# Fitting a minibinder to a Lentimicrobium sorting-domain protein

A tyrosine on one of the target's strands anchors this site, with both helices of the starting binder resting against it. The target is a T9SS type A sorting domain-containing protein from an unclassified Lentimicrobium, possibly just one domain of it, and the binder has 88 residues. All structures and effects here come from computation, not from experiment.

Target sequence: MKKIFTILLIITASLQLSAQNFYFEPSNELSKVIGISSSSYLRLNILRNPAVDTVRLKYELVTNTIPDEWYRSYCDNHGCMSSLPEYGEMSPLFDEFTSYIELSFDPLYIDGSGAVAYYIYESGDYDNGQTMTFNVETEGFVGIEDRFAESIFISPNPFQNFINVSNDQDIQELNLYDITGKQIQTISTIASTQYTMETSQLNNGIYLLEIIDMFGNKTTRKLTKN

Starting binder: NESKFDFNFFFIHQIVRLLKEMMRSPDEELKELARKILKKIQSPDFRIEEIIELLKKALKRVEDSDDPEDKKIKKMIKKVIKELEKEL

Each variant is compared with the parent, the best design up to that point.

## The two helices

If we introduce I41L and Q42A, should we expect the binder to improve? No, no meaningful change is predicted, and the parent stays. In helix 2, Leu41 keeps the backbone hydrogen bond to the target's Ser82. Ala42 gives up glutamine's packing on the target's Tyr71 and its hydrogen bonds to Arg72, which suggests these are dispensable or offset.

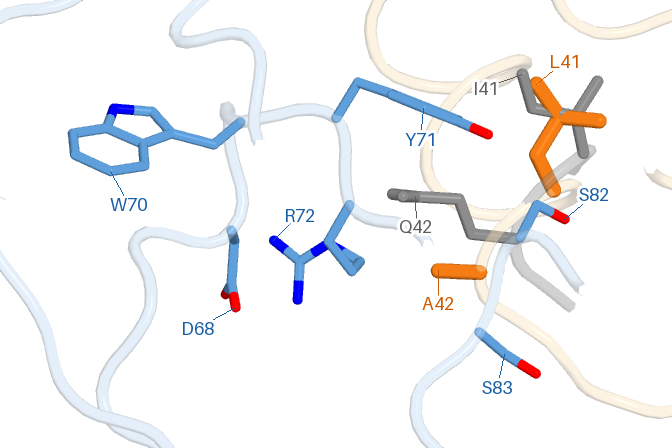
Q42A and I41L near the target's Tyr71, Arg72 and Ser82, with old side chains gray, new ones orange and target residues blue. The close-ups each come from a single predicted structure, whose polar contacts are dashed; the discussion ignores those that don't recur across predictions.

What's the verdict on S3G with K20R? Favourable: predicted binding improves, and this becomes the parent. Gly3, in the N-terminal loop, only grazes the target. On helix 1, Arg20 keeps lysine's salt bridge to the target's Asp106 and hydrogen bond to the Ser37 backbone, and adds packing on Ser37 and Tyr109. Its broad guanidinium group plausibly helps, though the edits are not separated.

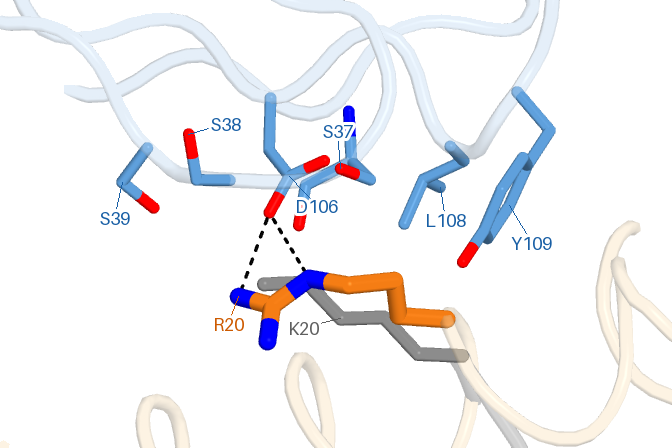
K20R beside the target's Ser37, Asp106, Leu108 and Tyr109.

Should I expect L19Y and R20W to boost binding? No, a steep decline is predicted, and both are dropped. The model cannot place this binder with confidence. Leu19 only brushes the target's Leu108 in the parent, while Arg20 pairs with Asp106. Tryptophan cannot replace that charge, but either new ring could be responsible.

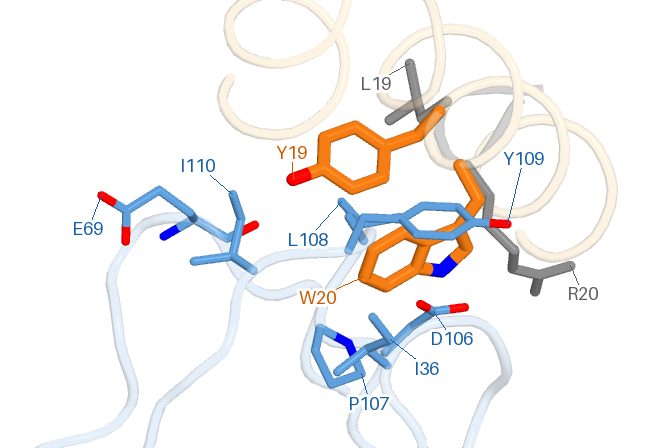
R20W and L19Y laid onto the parent's pose, near the target's Asp106, Leu108 and Tyr109.

Is M23L likely to hurt the interaction? No, it is predicted to stay the same, so the parent is kept. The binder's Met23 lies against the target's Leu108, and leucine reaches Tyr109 as well. Either flexible hydrophobic side chain seems adequate here.

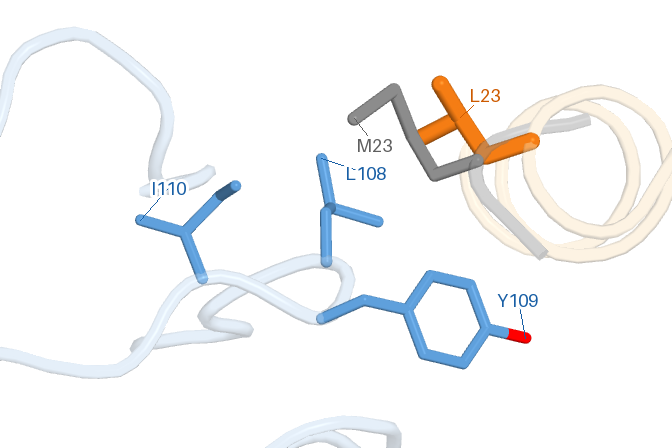
M23L beside the target's Leu108 and Tyr109.

## The N-terminal loop and its partners in helix 1

Is the binder worse than the parent after F5Y and L19M? Yes, it is predicted to bind far worse, and the pair is discarded. The parent's Phe5 covers the target's Gly79, Cys80 and Met81. An added hydroxyl might fit poorly there, but no reliable pose emerges to show this or to clear Met19.

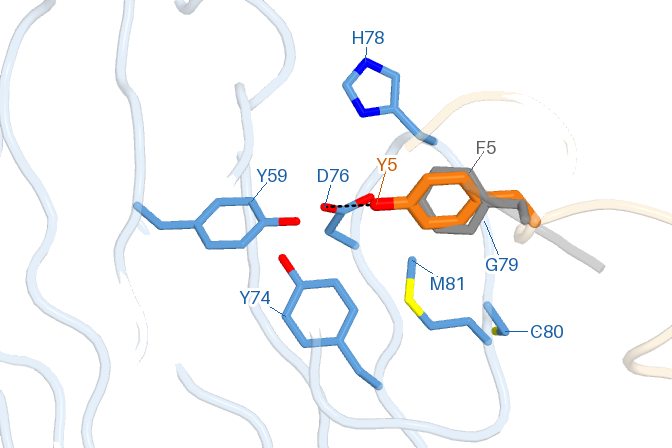
F5Y near the target's Gly79, Cys80 and Met81.

Could E2S and D6W weaken the interaction? Unlikely; they are predicted to strengthen it, and both carry forward. Where Glu2 only leans on the target's Tyr87, Ser2 hydrogen-bonds to the backbone of Glu86 and Tyr87. Asp6 has no lasting contact, whereas Trp6 packs on the target's Met81 and Ser82, hydrogen-bonds to Ser82 and pairs its backbone with Cys80. Together they appear to fasten the loop along the target.

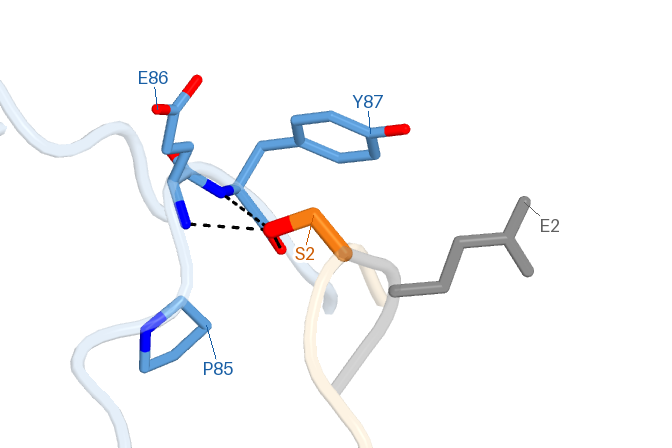
E2S beside the target's Pro85, Glu86 and Tyr87.

Would F5L and M23Y improve the binder? No, expect a large decline; the parent stays. Phe5 spans the target's His78 through Met81, but Leu5 reaches only Met81, and the binder's Ser2 and Trp6 lose hydrogen bonds. Tyr23 settles on the target's Leu108. A loosened loop is a reasonable explanation, although the tyrosine may contribute.

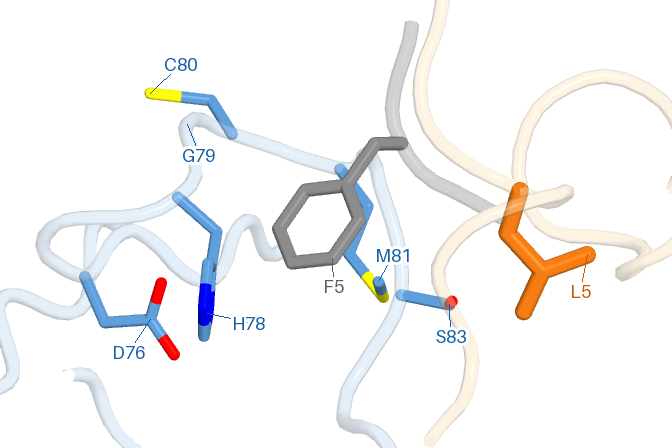
F5L near the target's His78, Gly79, Cys80 and Met81.

## Helix 1 at the target's Tyr71 and Asp106

What's the verdict on V16F? Unfavourable, with much weaker predicted binding, so valine stays. Val16 sits against the target's Tyr71 and Asp106. Phenylalanine touches more of the target, including Ser39, Tyr41, Ser73 and Ser104, while the binder's loop contacts rearrange. The rigid ring probably crowds the helix out of its preferred seat: more contact need not mean a better fit.

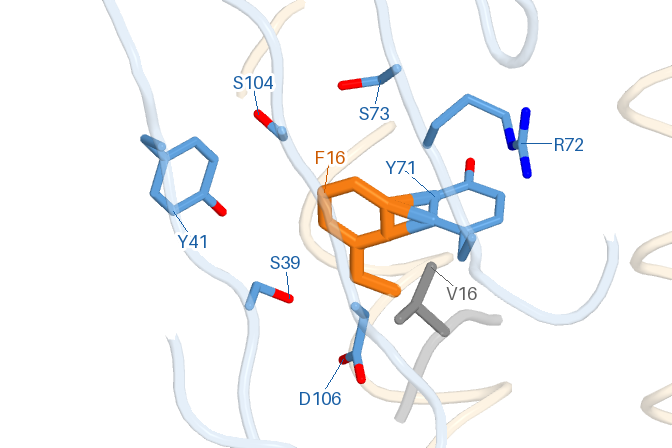
V16F among the target's Ser39, Tyr41, Tyr71, Ser73 and Ser104.

Should I expect a boost from V16Q with R20T? No, predicted binding is about level, and neither is adopted. The salt bridge to the target's Asp106 disappears, but Gln16 and Thr20 both hydrogen-bond to that aspartate, and Gln16 still packs on Tyr71. Neutral donors can apparently stand in for the charge.

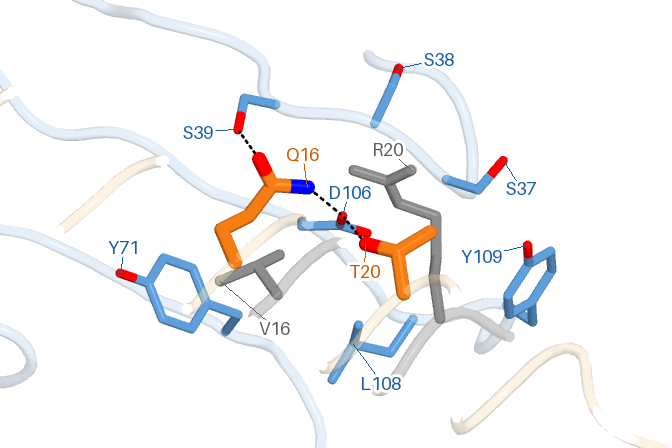
R20T and V16Q around the target's Ser37, Tyr71 and Asp106.

Is R20F likely to hurt the interaction? Yes, the prediction is far worse, and arginine remains. No dependable pose is found. Phenylalanine offers neither a charge for the target's Asp106 nor a side-chain hydrogen bond for Ser37. As this edit stands alone, it supports the inference that position 20 needs a polar group.

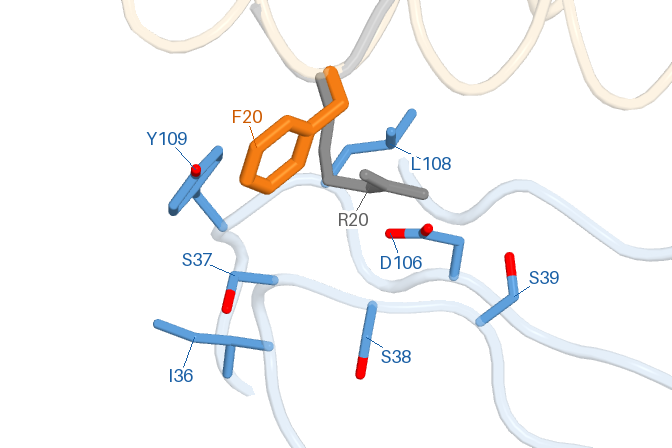
R20F laid onto the parent's pose, near the target's Ser37, Asp106 and Tyr109.

## From the N-terminus along helix 1

Does the binder fall behind the parent with K4A and F9Y? Yes, it is predicted to bind worse, and both are set aside. Lys4 hardly meets the target, and Ala4 makes no stable contact. Tyr9 hydrogen-bonds to the target's Ser73 and stays on Cys80, but loses phenylalanine's packing on Met81 and Ser82. The binder's Asn1 and Ser2 also lose hydrogen bonds, so the new one may not repay the disturbance.

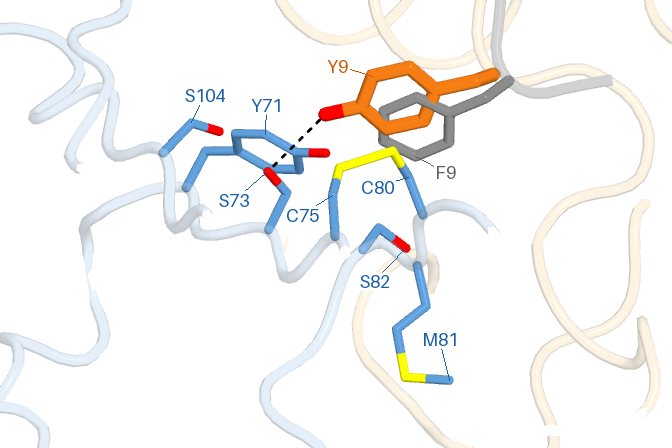
F9Y near the target's Ser73, Cys80, Met81 and Ser82.

Could N1S and S2Y weaken the interaction? Yes, weaker binding is predicted, and the parent holds. Asn1 and Ser2 grip the target's backbone at Glu86, Tyr87 and Glu89, while neither replacement keeps a lasting contact. The binder's Trp6 also loses its backbone pairing with the target's Cys80, suggesting that releasing the tip loosens the rest of the loop.

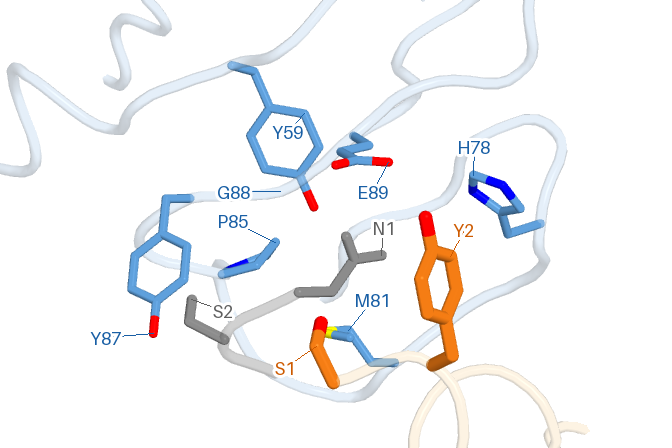
N1S and S2Y near the target's Tyr87, Gly88 and Glu89.

If we introduce W6M and I12H, should the binder improve? No real change is expected, and neither is kept. Met6 loses nearly all of tryptophan's contacts. His12 trades isoleucine's packing on the target's Tyr71 for a hydrogen bond and lies against Cys80, Met81 and Ser82, which the binder's Phe9 vacates. Gains and losses may cancel.

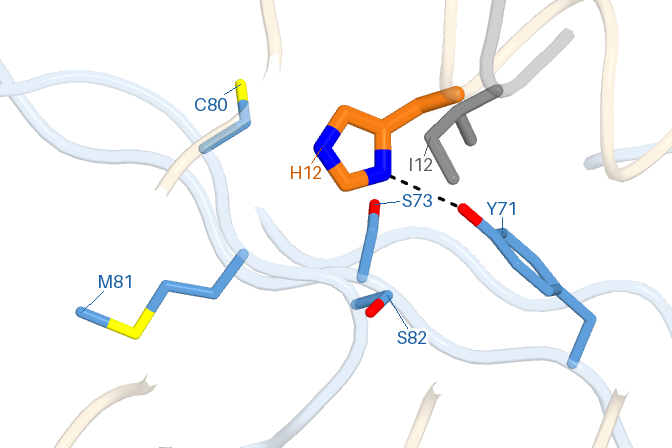
I12H among the target's Tyr71, Cys80, Met81 and Ser82.

How do F5I and R20F fare together? Unfavourably: predicted binding is far weaker, and the parent stays. The edits remove the ring covering the target's His78 through Met81 and the charge facing Asp106, and the binder's placement becomes uncertain. R20F does as much alone, so this says little about Ile5.

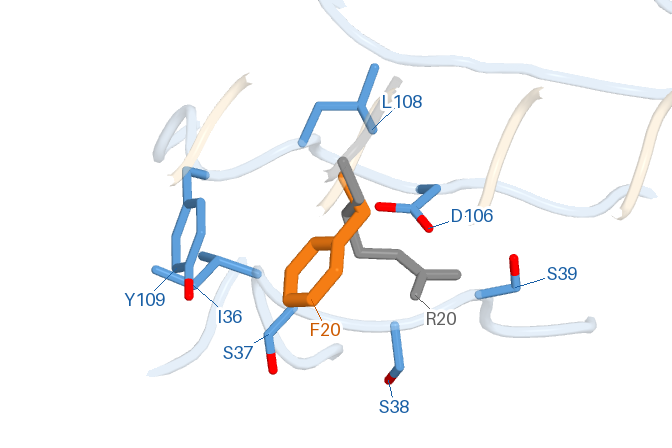
R20F near the target's Ser37, Asp106 and Leu108.

## The helices against the target's strands

Should I expect F9R and I41L to boost binding? Yes, a boost is predicted, and this is the new parent. Arg9 leaves phenylalanine's spot on the target's Ser73, Met81 and Ser82 to form a salt bridge with Glu102 and a hydrogen bond with Tyr100, despite the like charge of nearby Arg43. Leu41 packs on the target's Ser82. The binder's Trp6 gains the target's Tyr74 and Asp76 as Phe5 withdraws. The new polar bonds are the likelier cause, since I41L appears earlier in a neutral pair, but F9R is never tested alone.

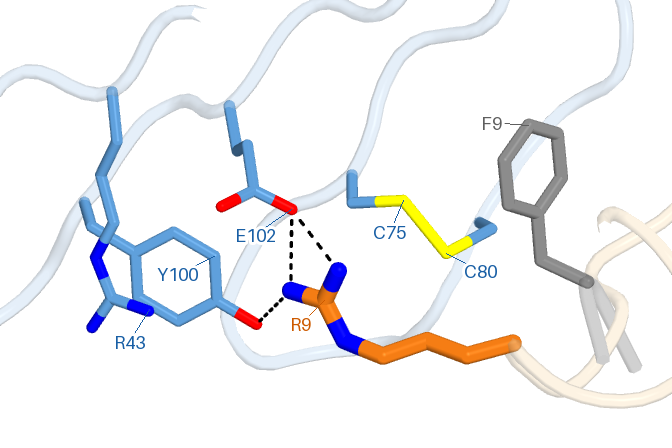
F9R near the target's Arg43, Tyr100 and Glu102, with the old binder laid onto the new pose.

Is V16A likely to hurt the interaction? No, it is predicted to help, and it is kept. Alanine retains valine's contact with the target's Tyr71 and lets go of Asp106. Meanwhile the binder's Ile12 gains the target's Ser73, and Leu19 and Met23 gain Leu108. A smaller side chain seems to let the helix settle closer, consistent with flexible glutamine being tolerated and rigid phenylalanine not.

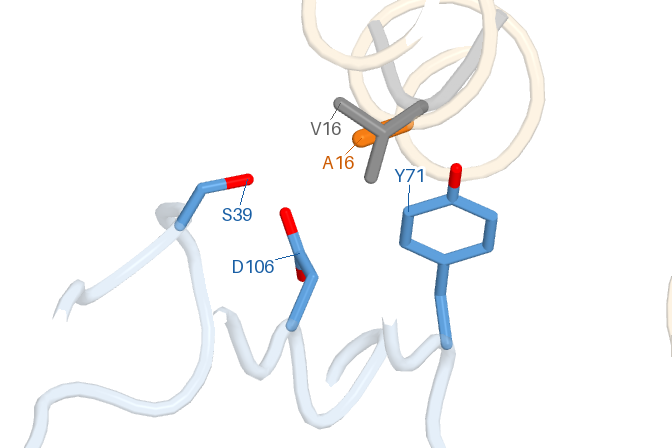
V16A beside the target's Ser39, Tyr71 and Asp106.

## What this target wants

The best design carries E2S, S3G, D6W, F9R, V16A, K20R and I41L, and is predicted to bind far better than the start, with a confidently modelled interface.

Final binder: NSGKFWFNRFFIHQIARLLREMMRSPDEELKELARKILKKLQSPDFRIEEIIELLKKALKRVEDSDDPEDKKIKKMIKKVIKELEKEL

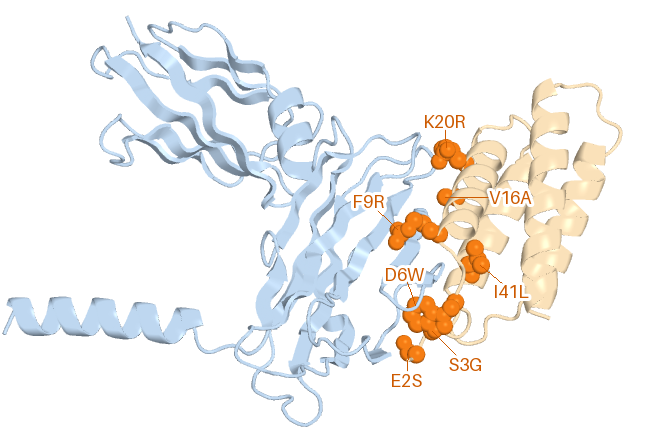
The final complex, with the target pale blue, the binder pale orange and side chains that differ from the start as orange spheres.

The predictions favor a nonpolar surface over the target's Tyr71, built from the binder's Ile12, Ile15, Ala16, Leu19 and Leu38, with position 16 kept small. They favor arginines on either side, at binder position 9 for the target's Glu102 and Tyr100, and at 20 for Asp106 and Ser37. Methionine or leucine at 23 suits the target's Leu108 and Tyr109.

In the loop, they favor Asn1 and Ser2 along the target's backbone from Glu86 to Glu89, and Trp6 across Tyr74 and His78 through Met81. Phe5 is safest retained: every variant replacing it is predicted to be far worse, though each carries another edit and Phe5 is not among the final contacts. Above all, the predictions argue against aromatic rings at positions 16 and 20, and against edits that detach the N-terminal tip.